A phenylalanine sits in a loop just past a short, acidic helix of our target, a DUF1320 domain-containing protein from Winoviridae. Together with a neighbouring helix and the loop that follows it, this stretch forms the site for a 63-residue minibinder. All structures and shifts in binding described here come from computation, and no experiment has checked them.

Target sequence: MFLLKKDYFISIDEEDLDVVSFSSDTGTTAEAILLETEQNVIQEIASYLAGRYDTPKIFVNIEEHTAGATYAAGEFLYDAVTDKFYTALEATSASDPLTDEAKFVEGDTRPALIKRHVVNIALYELHSRINPRNIPEFRIQRRDDSIKWLKMVQDPRNNVDADFLPRRDFGEQRGNDISWNSKPKLTHDY

Starting binder: SELHERLMRLARQAIKASPVAQLFALAELYKKIDEVRNSDEFTEEERKEFKKAYEKLLKKVNQ

Predicted structure:
Amino acid sequence: MFLLKKDYFISIDEEDLDVVSFSSDTGTTAEAILLETEQNVIQEIASYLAGRYDTPKIFVNIEEHTAGATYAAGEFLYDAVTDKFYTALEATSASDPLTDEAKFVEGDTRPALIKRHVVNIALYELHSRINPRNIPEFRIQRRDDSIKWLKMVQDPRNNVDADFLPRRDFGEQRGNDISWNSKPKLTHDY
Amino acid sequence: SELHERLMRLARQAIKASPVAQLFALAELYKKIDEVRNSDEFTEEERKEFKKAYEKLLKKVNQ
Repeated sequence: MFLLKKDYFISIDEEDLDVVSFSSDTGTTAEAILLETEQNVIQEIASYLAGRYDTPKIFVNIEEHTAGATYAAGEFLYDAVTDKFYTALEATSASDPLTDEAKFVEGDTRPALIKRHVVNIALYELHSRINPRNIPEFRIQRRDDSIKWLKMVQDPRNNVDADFLPRRDFGEQRGNDISWNSKPKLTHDY
Repeated sequence: SELHERLMRLARQAIKASPVAQLFALAELYKKIDEVRNSDEFTEEERKEFKKAYEKLLKKVNQ
């Protein structure tokens, strides 16, 4: 997952979020609906950003920390006890405390503007799922503003760059089907 | 029934929610009135509980 449930709370009260995540379908849960909605929104946002930005680096997966957990180098985790995010610098053992600065670096590496766009679009989708005729106007406006920003940064001709985001690496992994130093018309689809 | 538990949870959550979310919850409960009334999956106690929760939310929305 890219967002914690509480990441939504700056934009919606928990009670409202629980209501718009509701389903009477016993084959699913409110948590599953929220996660599926988030994942669909992330795929949509990534489709706008993937031509210019390294979307796998943007959309990190959060591991929720539990007692006795171990991590590989580079894993990103959240500790509910301290309410802090950590990244493992190397492989860790169950006895390594999160306060060990040789093993962990504290900080939320997720870009705040990207979190906001995921929240804005996901909340619109949750309201639309239940009652598309009665979506609050500000939910529609926030979704539209987020899409507008994504379109602006997608096309370099707009002279808008999200310089806080990691850029795509056009190195060797892209060279198999592309001529060495040119982008024929068919490659601008990124 | 499991559906009954979900509908009661929705009604309880909605009482604490904003007026907009209360309207969403009310609409969801309304869609289920006929099923609650007519399905063998609900006991008489569950039907009474649903009716009470629905009327409480409706009163809250109209205040």

The binder meets the site with two helices and their connecting loop. Its first helix passes the phenylalanine, target F22, while its second reaches across to target H127, I130 and N131. Every edit is made to the binder, and each mutant is built on the current lead and compared with it.

## Mutant 1: Q13R/A17R

Q13R/A17R is far less likely to bind than the starting design, by the model. Binder Q13, in the first helix, hydrogen-bonds to target D18, and A17, in the loop, rests against target E15. Arginines look like natural partners for these acids, yet no reliable complex emerges. Their bulk may outweigh any charge attraction.

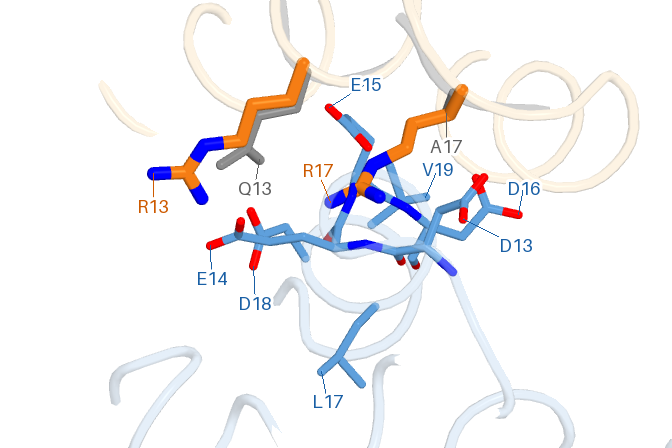
Q13R/A17R laid onto the earlier design's pose near target E15, D16 and D18, with old side chains gray, new ones orange and target residues blue. Throughout, dashed lines are the polar contacts of just the one model drawn; the description keeps to bonds found in a majority of the models.

## Mutant 2: R6V/K31E

The model rates R6V/K31E much less likely to bind. Binder R6 reaches from the first helix to hydrogen-bond with the backbone of target S23, D25 and T28, which valine's side chain cannot do. K31, in the second helix, only grazes target I130. The mutant has no dependable placement, and losing the arginine is the more obvious suspect.

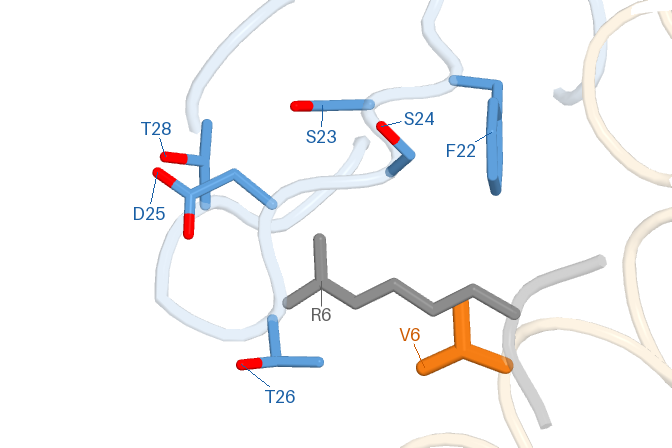
R6V beside target F22, S23, D25 and T28.

## Mutant 3: R6D/A21K/E28A

With R6D/A21K/E28A, predicted binding becomes far less likely. Aspartate puts a negative charge where arginine donated hydrogen bonds. In the second helix, lysine replaces a small alanine nestled against target D16 and V19, and E28A shortens a side chain lying on target F22. Any of these could explain why the model cannot settle on a pose.

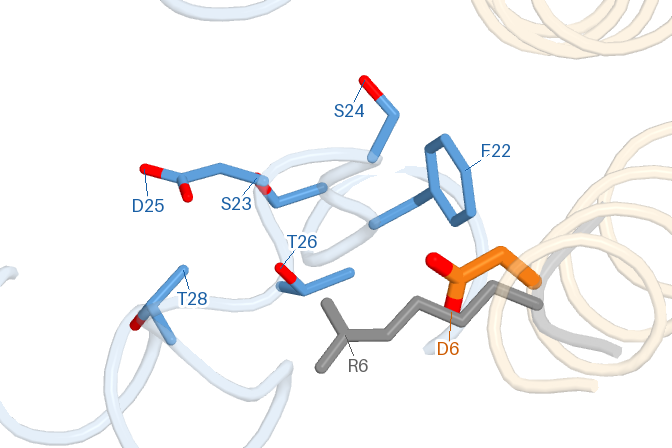
R6D laid onto the earlier design's pose, by target S23, D25 and T28.

## Mutant 4: L7N/A14K/A25G

L7N/A14K/A25G also comes out much less likely to bind in the model. Binder L7 brushes target F22, while A14 and A25 brush target V19. Such light contacts hardly explain the loss of a credible complex. Asparagine and glycine both favor helices less than the residues they replace, so the binder's own fold may suffer.

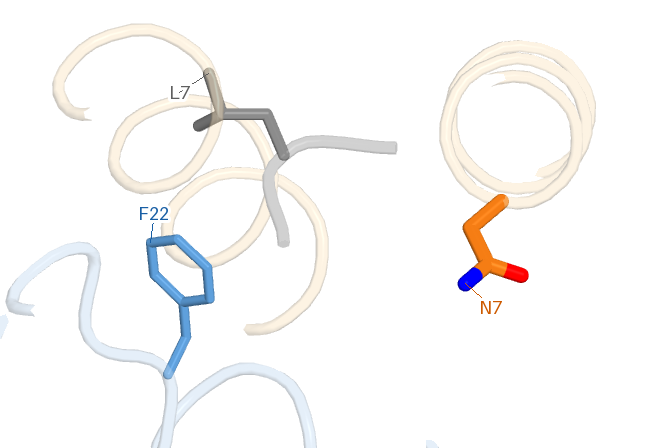
L7N laid onto the earlier design's pose, next to target F22.

## Mutant 5: R6L/L10I/K32T

By the model, R6L/L10I/K32T has a far lower chance of binding. Leucine cannot make R6's backbone hydrogen bonds, isoleucine reshapes the first-helix side chain covering target V19 and F22, and threonine is probably too short for K32's hydrogen bond to target S24. No convincing pose remains, and the blame cannot be divided.

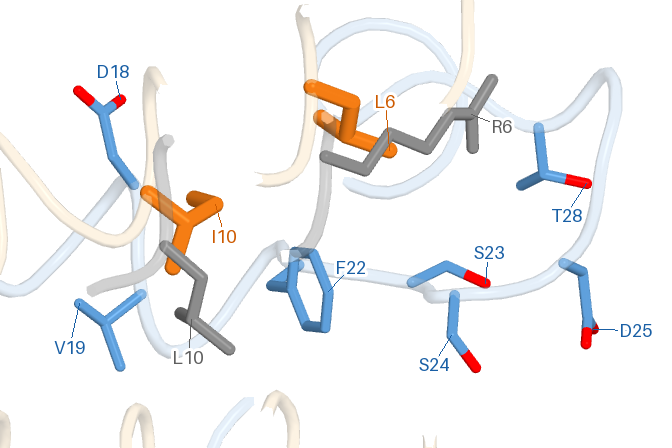
R6L and L10I near target V19, F22, S23 and D25.

## Mutant 6: Q13M/F24M

Q13M/F24M is far more likely to bind, the model predicts. Binder M13 gives up the hydrogen bond to target D18 but still lies against it. In the second helix, M24 keeps the phenylalanine's contacts with target H127, I130 and N131, though not with target V20. Flexible methionine may fit this surface better than a rigid ring, but neither edit is tested alone. Both go into the current lead.

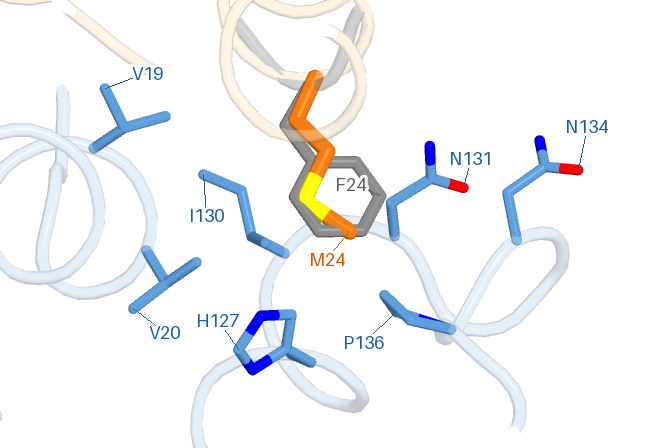
F24M among target V20, H127, I130 and N131.

## Mutant 7: A27H/R37K

A27H/R37K leaves the modelled likelihood of binding about where it was. Neither of these second-helix positions holds a lasting contact with the target before or after, which fits the neutral result. The edits are not kept.

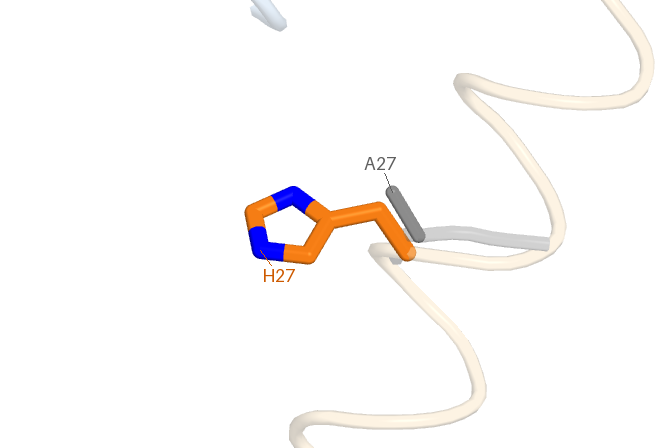
A27H, with no target residue near enough to be drawn.

## Mutant 8: L7K

On its own, L7K makes binding much less likely in the model. The leucine only skims target F22, yet with lysine there the complex is no longer reliably predicted. As with asparagine earlier, a polar residue may disturb hydrophobic packing that supports the first helix.

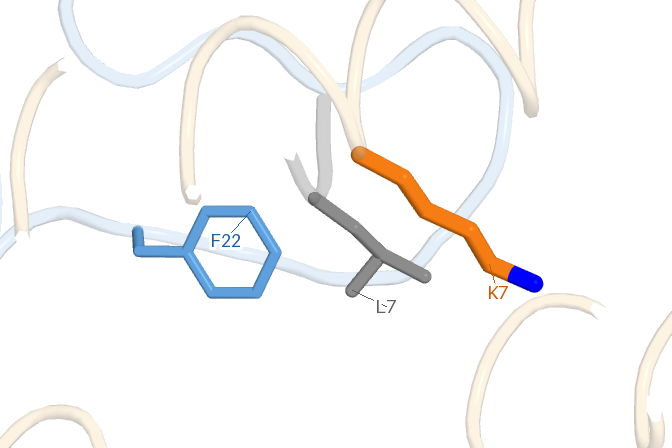
L7K next to target F22.

## Mutant 9: E28Q

The model finds E28Q more likely to bind. Binder E28 sits against target F22 and I130. Glutamine keeps those contacts and adds a hydrogen bond to the backbone of target V19, plausibly because its amide can donate to a carbonyl where a charged glutamate cannot. Elsewhere, binder R6 settles against target F22 and S24, and M24 reaches target V20, while K16 leaves target E15. Q28 joins the current lead.

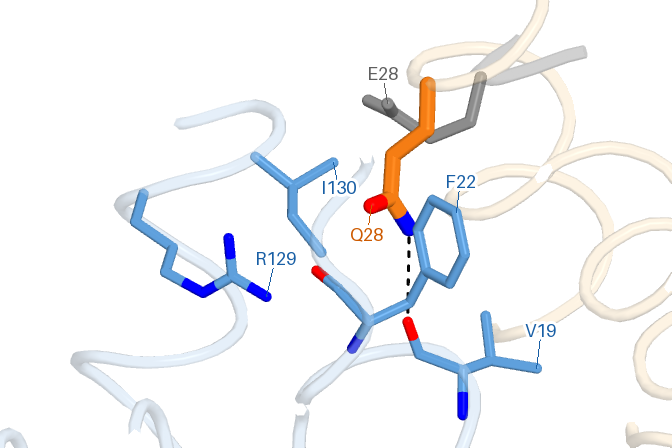
E28Q with target V19, F22 and I130.

## Mutant 10: Q28F/K32L

Predicted chances of binding drop sharply with Q28F/K32L. Binder F28 touches target F22 and S24 but loses target I130 and the hydrogen bond to target V19. L32 lets go of target S24, and binder K31 loses a hydrogen bond to the backbone of target I130. Greasy side chains seem a poor trade for these polar links.

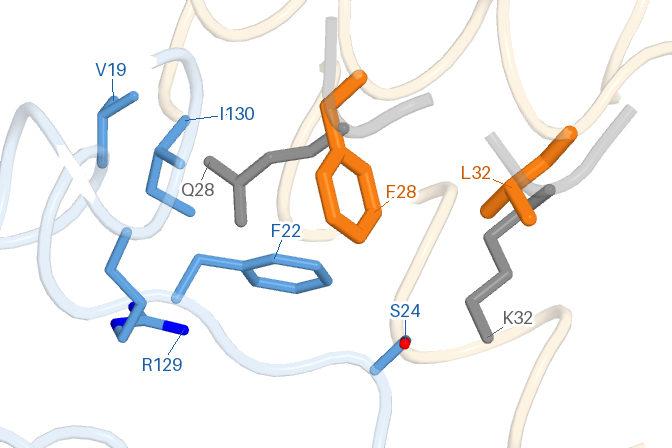
Q28F and K32L near target V19, F22, S24 and I130.

## Mutant 11: A17S/A25D/Q28A

A17S/A25D/Q28A is, by the model, far less likely to bind. Alanine removes the amide that bonds to the backbone of target V19, aspartate brings a charge close to that same hydrophobic residue, and serine alters the loop beside target E15. With no trustworthy pose, their separate effects are unknown.

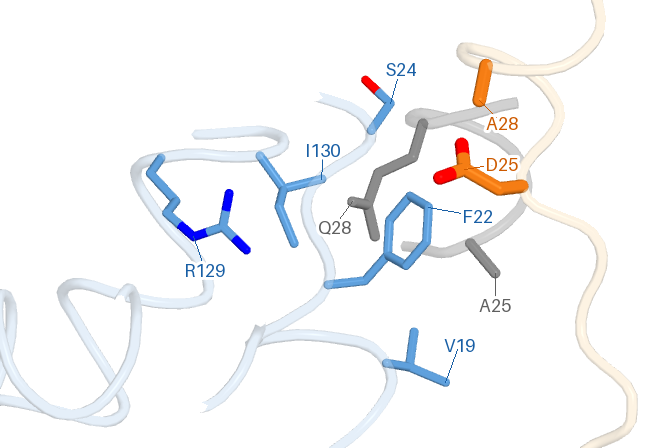
Q28A and A25D laid onto the earlier design's pose, near target V19, F22 and I130.

## Mutant 12: A21F/Q28Y

For A21F/Q28Y, the model puts binding much further out of reach. One ring replaces the alanine tucked against target D16 and V19, and another replaces the hydrogen-bonding glutamine. The binder finds no clear seat, perhaps because both rings crowd the interface.

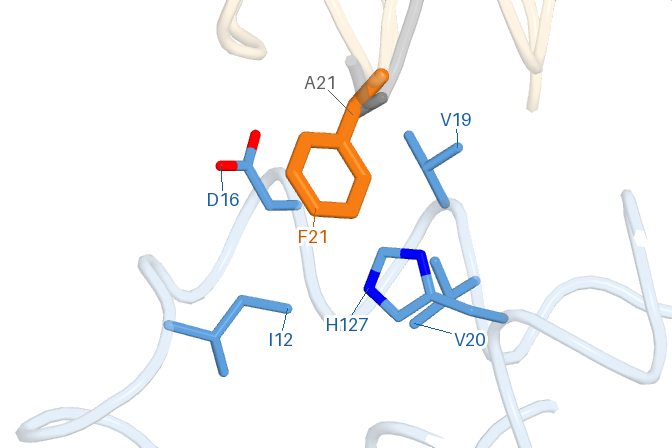
A21F amid target D16, V19, V20 and H127.

## Mutant 13: S1N/V20S/A27H

Binding becomes more likely with S1N/V20S/A27H, according to the model. Binder H27 lies against target I130 and N131, which alanine only grazed, and hydrogen-bonds to the backbone of target I130 as K31 stops doing so. Binder S20 loosens valine's contact with target P136, M24 trades target V20 for N134, and the terminal N1 stays clear.

The same histidine made no steady contact in mutant 7, so its role probably depends on its surroundings, perhaps Q28 or S20. All three edits enter the current lead.

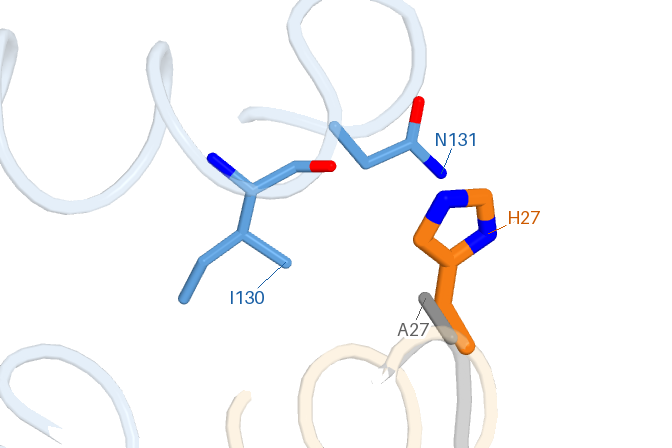
A27H against target I130 and N131.

## Mutant 14: M13Q/H27I/Q28E

M13Q/H27I/Q28E is judged far less likely to bind by the model. Binder Q13 regains its hydrogen bond to target D18, but I27 and E28 lose theirs to the backbone of target I130 and V19. Binder M24 also slips off target I130. The restored side-chain bond apparently cannot make up for these losses.

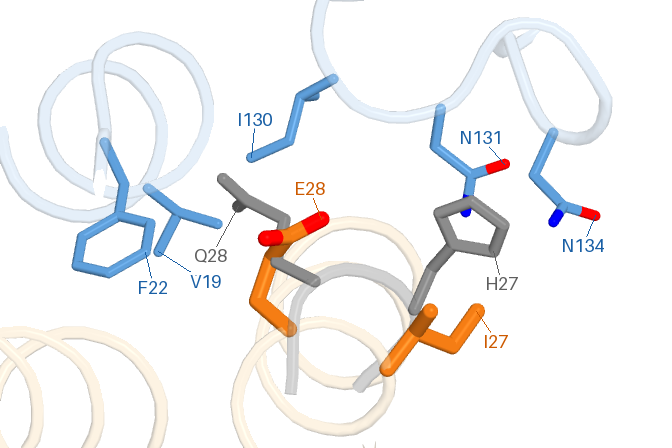
Q28E and H27I near target V19, F22, I130 and N131.

## Mutant 15: L10F/S20R

The computed likelihood of binding falls steeply for L10F/S20R. Phenylalanine enlarges the leucine fitted against target V19 and F22, while arginine replaces a serine that lightly touches target D16 and P136. No reliable complex results, possibly for lack of room.

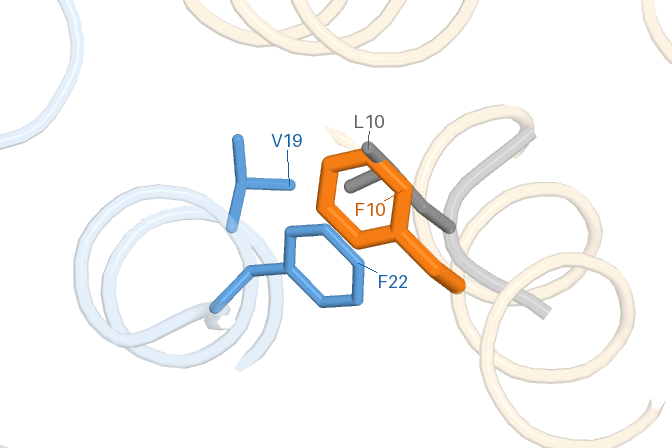
L10F beside target V19 and F22.

## What this target wants

The best design is mutant 13, which carries S1N/Q13M/V20S/F24M/A27H/E28Q. By the model it is far more likely to bind than the start, and its interface is predicted with confidence.

Final binder: NELHERLMRLARMAIKASPSAQLMALHQLYKKIDEVRNSDEFTEEERKEFKKAYEKLLKKVNQ

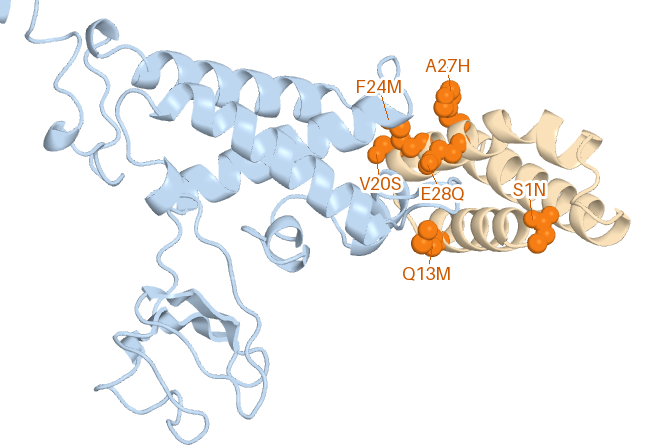
The whole final complex, with the target pale blue, the binder pale orange and side chains that differ from the start as orange spheres.

The predictions favor side chains that hydrogen-bond to the target's backbone: binder R6 at the loop around target D25, Q28 at target V19 and, in this setting, H27 at target I130. Only Q28's benefit is shown by a lone edit. Around these, the favored designs keep leucine at binder 10 over target V19 and F22, leucine at 7, and small alanines at 21 and 25. They pair methionine at 13, against target D18, with methionine at 24, against target H127, I130 and N131.

The predictions disfavor a polar residue at binder 7 and, though only tested alongside other edits, replacing R6 or putting aromatic rings at 10, 21 or 28. Mutants that add long, positive side chains near the target's acidic helix also fare badly, so a close fit appears to matter more here than opposite charge.